# Changing a nanobody against CutA

The target is the archaeal divalent-cation tolerance protein CutA: MKCIILISTFSTLEEAKEISHDAINEKFAACANIVPVNSIYSWKNSIESSNEFLVIFKTTSSNISKLRDFISDRHGYDIPEIIDFELDNVNDSYLNWMIQSTL

The starting nanobody, numbered sequentially rather than by an antibody scheme: EVQLVESGGRLVRTGGSLRLSCAASGFTFSDYSMGWFRQAPGKEREVVAAIGRRIGTTWHADFVKGRFTISRDNAKNTVYLQMNSLKPEDTAVYYCAATSGGYGALLQGKADYWGQGTQVTVSS

Here is the predicted structure of the unmutated complex.
Amino acid sequence: MKCIILISTFSTLEEAKEISHDAINEKFAACANIVPVNSIYSWKNSIESSNEFLVIFKTTSSNISKLRDFISDRHGYDIPEIIDFELDNVNDSYLNWMIQSTL
Amino acid sequence: EVQLVESGGRLVRTGGSLRLSCAASGFTFSDYSMGWFRQAPGKEREVVAAIGRRIGTTWHADFVKGRFTISRDNAKNTVYLQMNSLKPEDTAVYYCAATSGGYGALLQGKADYWGQGTQVTVSS
């Protein structure tokens, strides 16, 4: 079993908190860290800037598909950022906690 | 032309049940999240329930949780609201709504398309 990080950004803290709470309650993720960010991107031939909330979801390979689908269904953006990657190493006590929290 | 057409609203007694339907046309239904809103006289329109496009994840407002159930049938381009244990406070015009992407926009009161509404009246 591998640990997976999924990253998504949300327009408001309230949305980020609600989605994180529900993902953990449904055991799709063990933890969610919410980070305010300033996003810089290209749109209509202009560089734009906005304040967003990046959420780092910590989950397992067995739950990642459920987490992706949940966030995709719930997300407020038309084209949301939903990106995940495997972790090479997680210390044993935290790994065990993550597995137990998502059973 | 996009159309959302609600039906099934009527007068029912307190404690009764009712199922609302919303038939959608003019867009690829399976690409849209759907929701139900309600508006009582003199009150702001409020989101009641929402359902996602990909796997049908549902959300229900606390004031209807356990009593109302949203569902969808993509083969029929239809979203439903099953309403049980109705109370006089549920009296309102109920609106179907659609948004592209996830249903998060509906929870913020935003939608790409709105229906005309169907009246639900719950009597003592």

Every structure and binding outcome here is a computer prediction, not a measurement.

1. Problem: Is the Y103F, L107T mutant a stronger binder than the starting nanobody? Solution: No, it is predicted to be equivalent. Like tyrosine, F103 in CDR3 rests against target D73 and R74, so the hydroxyl seems dispensable here. Binder L107 only grazes R74, leaving threonine little to lose. The starting design remains the parent, the best so far and the base for the next mutant.

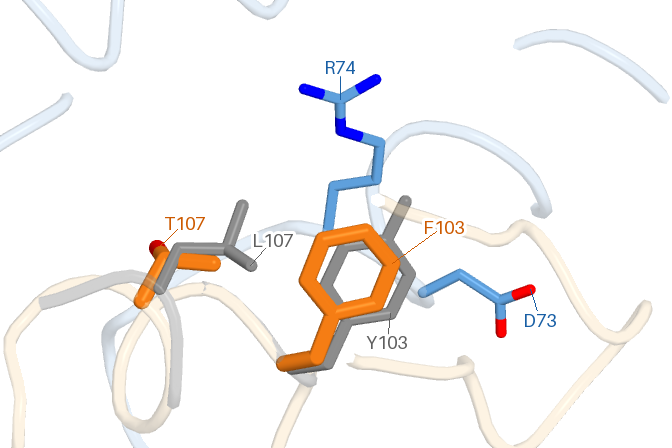
Y103F and L107T near target D73 and R74, with old side chains gray, new ones orange and target residues blue. Each close-up shows one of several predicted models, with close polar atoms joined by dashes; the discussion ignores those that don't recur across predictions.

2. Problem: Will the target be bound less tightly after G102A? Solution: Yes, far less tightly in the prediction. Binder G102 skims target residues 72 to 75 and Y77, and with alanine no reliable binding pose emerges. The loop may lack room for a methyl group, or need a backbone shape that glycine adopts easily.

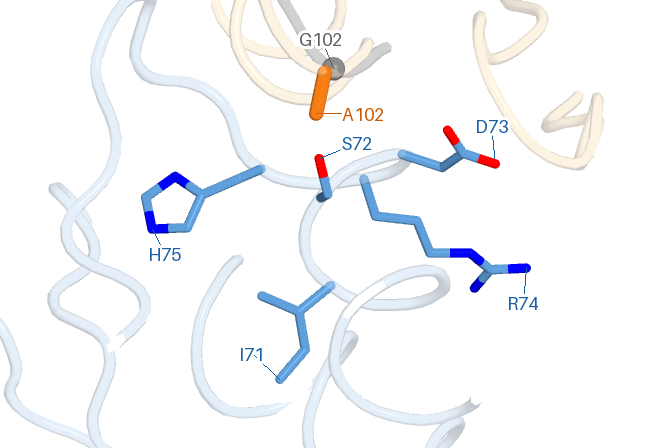
G102A beside target residues I71 to H75.

3. Problem: Is the R54E mutant predicted to improve on the parent? Solution: No, it is a step backward. R54 in CDR2 forms a salt bridge with target D69, while the glutamate mutant cannot be placed with confidence. A negative charge is probably unwelcome beside the target's acidic D69 and D73.

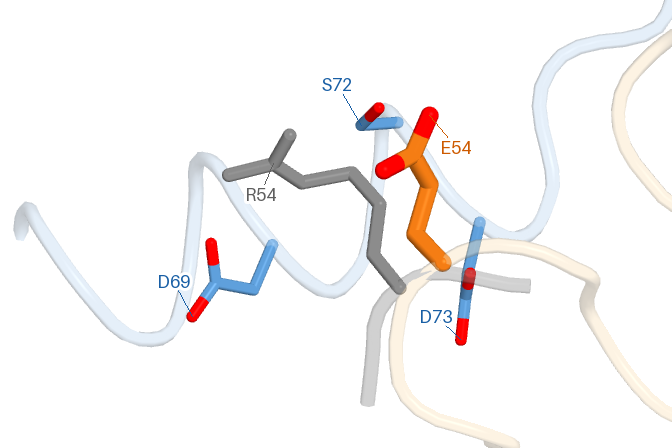
R54E with target D69, S72 and D73.

4. Problem: How would W59Y change the interaction with the target? Solution: It likely wouldn't, as predicted binding is about the same. Binder W59 only brushes target R74, and tyrosine makes no lasting contact. Binder Y103 gains a hydrogen bond to R74, with no evident benefit.

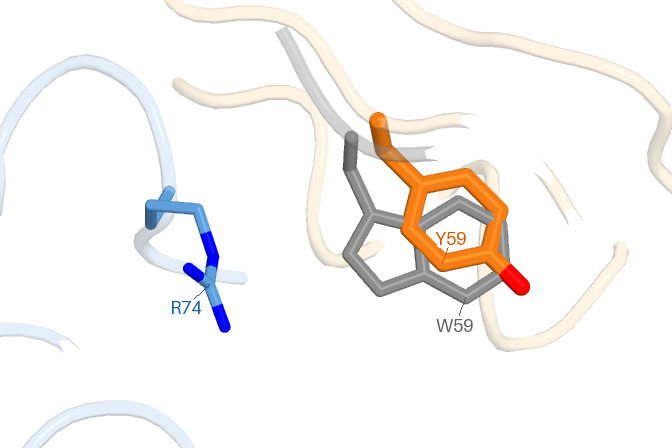
W59Y near target R74.

5. Problem: Does A105L weaken or strengthen the nanobody's grip? Solution: It strengthens the predicted grip. Alanine in CDR3 hardly reaches target G76, whereas leucine lies against G76, Y77 and D78, plausibly burying more of this target loop. CDR2 gains too: R53 and R54 add hydrogen bonds to target S72, and T57 meets target R74. A105L is carried forward.

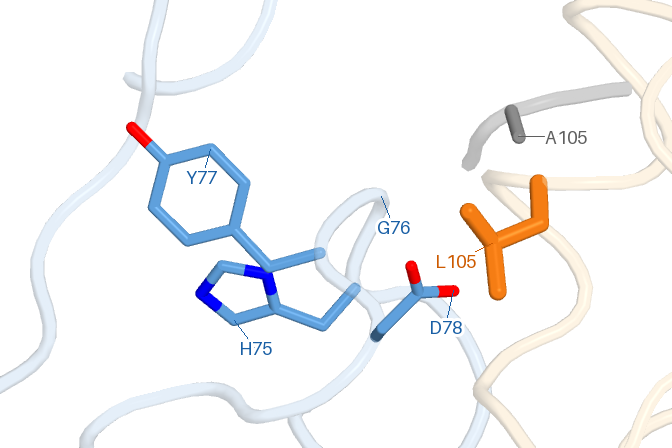
A105L alongside target H75, G76, Y77 and D78.

6. Problem: Is the R54K mutant a stronger binder than the parent? Solution: Yes, it is predicted to be stronger. In this parent, arginine leans on target D69 and hydrogen-bonds to S72. Lysine gives up that bond but fits against D69, S72 and D73, keeping the backbone bond to D73. Its slimmer tip may suit this helix better while preserving the positive charge. R54K joins the parent.

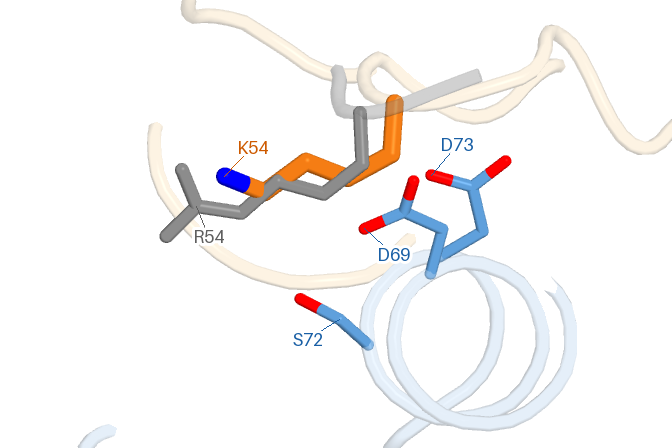
R54K beside target D69, S72 and D73.

7. Problem: Will the target be bound less tightly after T57N and Y103L? Solution: Yes, modelled binding is looser. Binder N57 trades threonine's side-chain hydrogen bond and packing with target D73 for a bond to R74. Binder L103 loses tyrosine's packing against D73 and its bond to R74. A new contact between binder I55 and target F28 does not compensate, and this mutant alone cannot tell us which change is responsible.

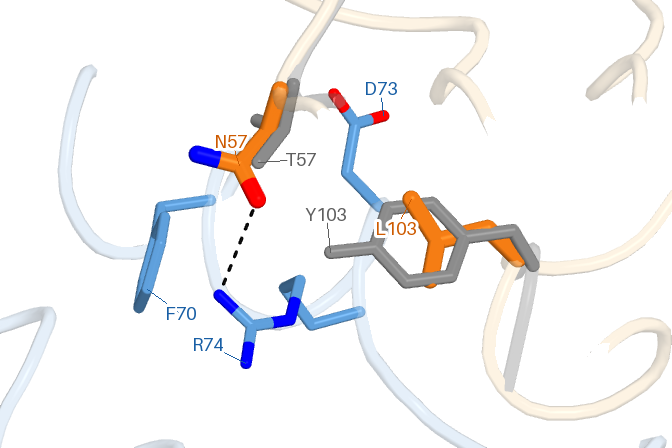
T57N and Y103L with target F70, D73 and R74.

8. Problem: Is Y103H predicted to be an improvement on the parent? Solution: No, it is a large step backward. Histidine keeps the backbone bond to target D73 and still touches D73 and R74, but loses the hydrogen bond to R74. That hardly explains so large a drop, since phenylalanine is tolerated in mutant 1. A smaller, more polar ring may cover this surface poorly.

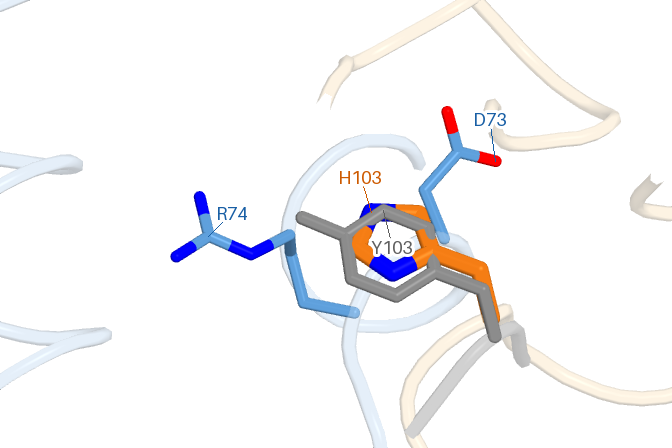
Y103H next to target D73 and R74.

9. Problem: How would R53Y and G104I change the interaction? Solution: They are predicted to weaken it greatly. In the parent, R53 hydrogen-bonds to target S72 and D73, and G104 pairs backbone to backbone with target R74 and H75. The mutant has no dependable pose. Losing arginine's polar tip or crowding CDR3 with a branched side chain could each be the cause.

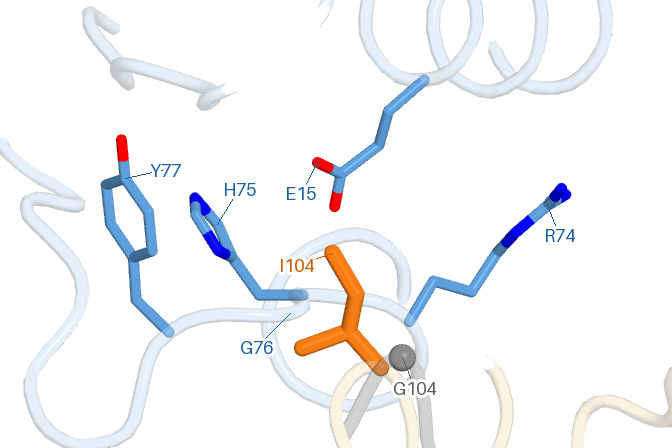
G104I, laid onto the parent's pose, near target E15 and R74 to Y77.

10. Problem: Does K54S weaken or strengthen the hold on the target? Solution: It sharply weakens the computed hold. Serine retains contact with target D69 and the backbone bond to D73, but no longer nestles against S72 and D73. Binder R53 also loses its bond to the S72 backbone. Together with the arginine and glutamate results, this suggests that position 54 needs both length and positive charge.

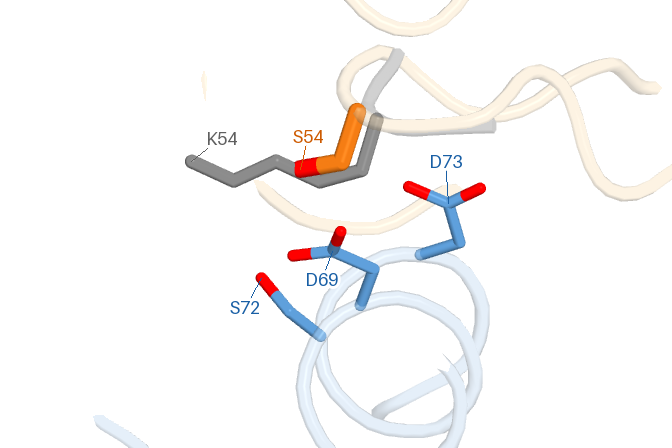
K54S with target D69, S72 and D73.

11. Problem: Is the G52H mutant a stronger binder than the parent? Solution: No, it is predicted to be far weaker. Binder G52 makes only glancing contact with target D73, and histidine leaves the complex without a convincing arrangement. A ring here may displace the neighbouring CDR2 backbone, which cradles D73.

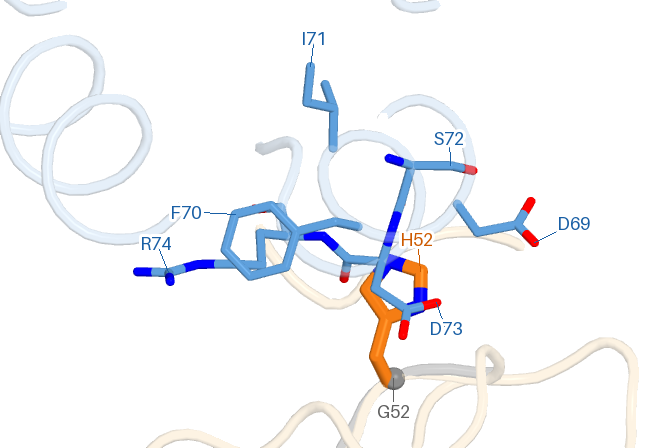
G52H, laid onto the parent's pose, beside target residues D69 to R74.

12. Problem: Will the target be bound less tightly after Y103L alone? Solution: Yes, weaker binding is expected. Leucine preserves the backbone bond to target D73 and contact with R74, but loses the D73 packing and the R74 hydrogen bond. This change could thus account for mutant 7 without T57N. Across the residues tried at binder position 103, a broad six-membered aromatic ring seems to fit best.

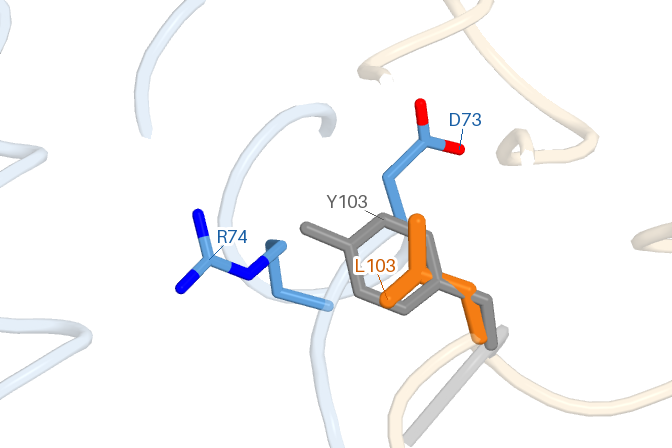
Y103L beside target D73 and R74.

13. Problem: Is G104N predicted to improve on the parent? Solution: Yes, it is an improvement. Asparagine keeps the backbone pairing with target R74, rests against that residue, and adds hydrogen bonds to its backbone and to target E15. Binder G102 now pairs with target H75 in place of residue 104. These gains apparently outweigh the loss of binder K54's packing against S72 and D73, and of binder Q108's bond to target G76. G104N is kept.

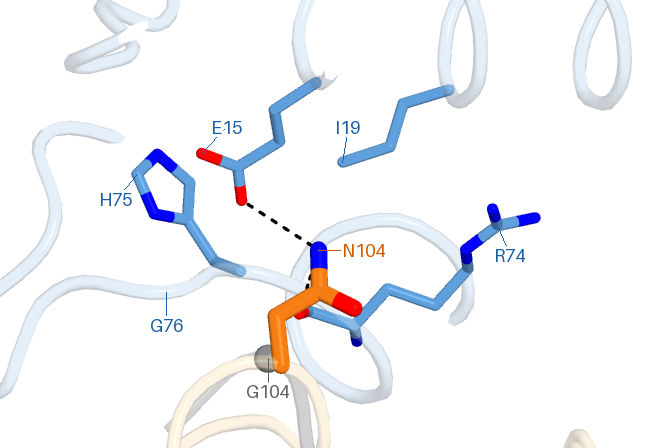
G104N among target E15, I19, R74, H75 and G76.

14. Problem: How would L105I change the interaction? Solution: Little, according to the prediction. Isoleucine still covers target G76 and D78 but loses Y77, suggesting that hydrophobic bulk matters more here than exact shape. The parent keeps leucine.

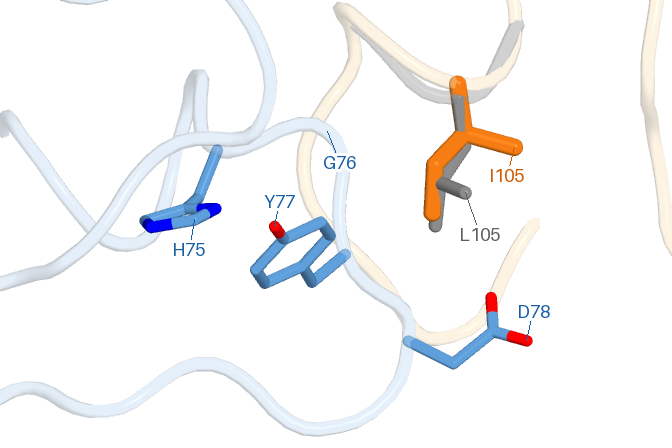
L105I alongside target residues H75 to D78.

15. Problem: Does I55L weaken or strengthen the grip? Solution: Neither, the modelled grip is essentially unchanged. Both residues sit against target D69 and F70 and bond to D73 through the CDR2 backbone. Leucine also reaches target F28, without a clear gain, so the parent keeps isoleucine.

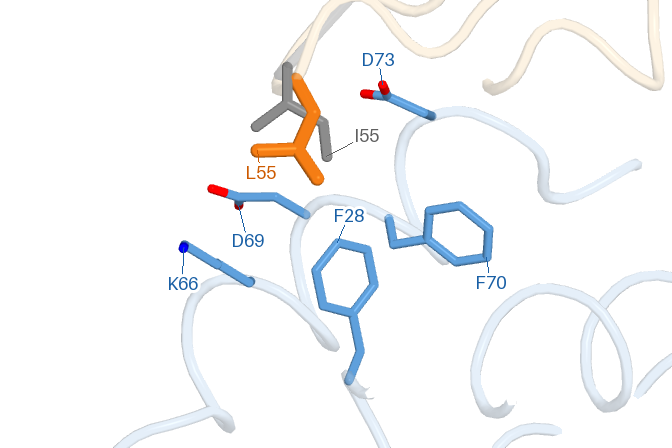
I55L with target F28, K66, D69, F70 and D73.

16. Problem: Is the T57R, G102A mutant a stronger binder than the parent? Solution: No, it is predicted to be much weaker. In the parent, T57 hydrogen-bonds to target D73 and G102 pairs with the target H75 backbone, but the mutant yields no trustworthy pose. G102A alone is very damaging in mutant 2 and may suffice here, leaving the effect of T57R unknown.

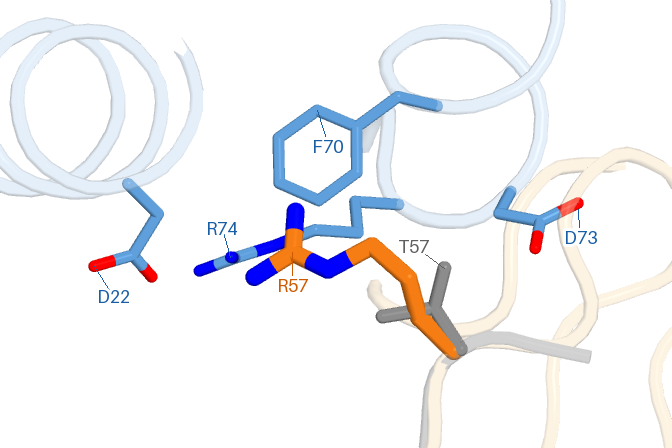
T57R, laid onto the parent's pose, near target D22, F70, D73 and R74.

17. Problem: Will the target be bound less tightly after I55L and D112N? Solution: No, it is predicted to be bound more tightly. Binder L55 again adds contact with target F28, while CDR3 residue 112 has no persistent target contact before or after. Since I55L alone is neutral, D112N seems to matter, by itself or in combination. The contacts do not explain why, although shedding a negative charge might help against an acidic site. Both changes are kept.

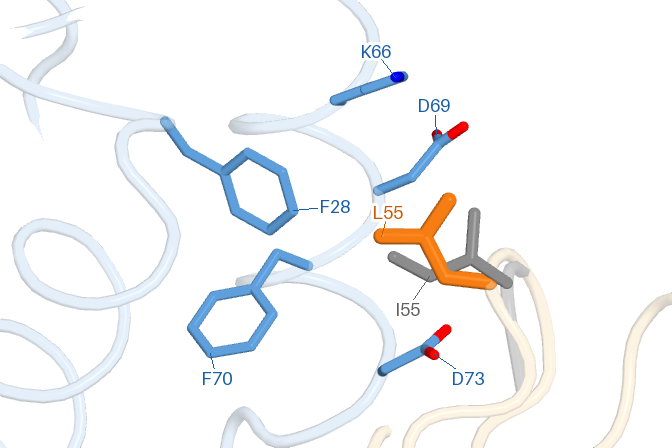
I55L in the double mutant, with target F28, K66, D69, F70 and D73.

The best design carries R54K, I55L, G104N, A105L and D112N, and is predicted to bind far better than the start, with a confidently modelled interface: EVQLVESGGRLVRTGGSLRLSCAASGFTFSDYSMGWFRQAPGKEREVVAAIGRKLGTTWHADFVKGRFTISRDNAKNTVYLQMNSLKPEDTAVYYCAATSGGYNLLLQGKANYWGQGTQVTVSS

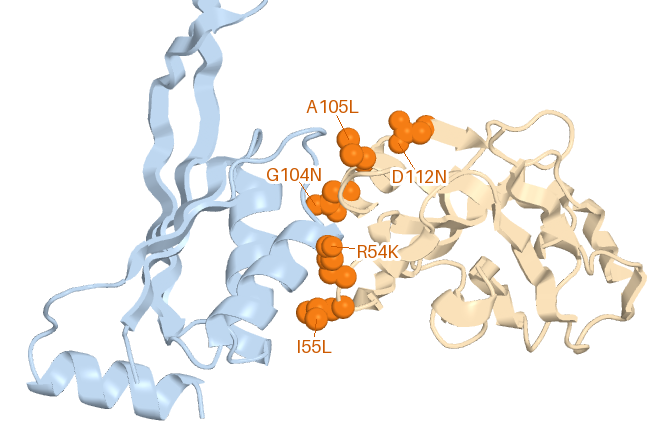
The final complex, with the target pale blue, the binder pale orange and side chains that differ from the start as orange spheres.

The predictions favor a binder that holds CutA largely through backbone hydrogen bonds: CDR2 residues 53 to 57 gather around target D73, while CDR3 residues 102 to 104 pair with target D73 to H75. In CDR2, they favor a long, positive side chain at 54, preferably lysine, near target D69, and leucine or isoleucine at 55 against target F70. Binder R53 and T57 supply hydrogen bonds to target S72 and D73, though neither is changed on its own.

In CDR3, the predictions favor tyrosine or probably phenylalanine at 103 against target R74, asparagine at 104 to bridge target E15 and R74, and leucine or isoleucine at 105 over the target's G76 to D78 loop. Asparagine at binder position 112 appears helpful alongside L55. They argue against enlarging the binder's glycines at 52 and 102, putting an acidic or short residue at 54, and using histidine or leucine at 103.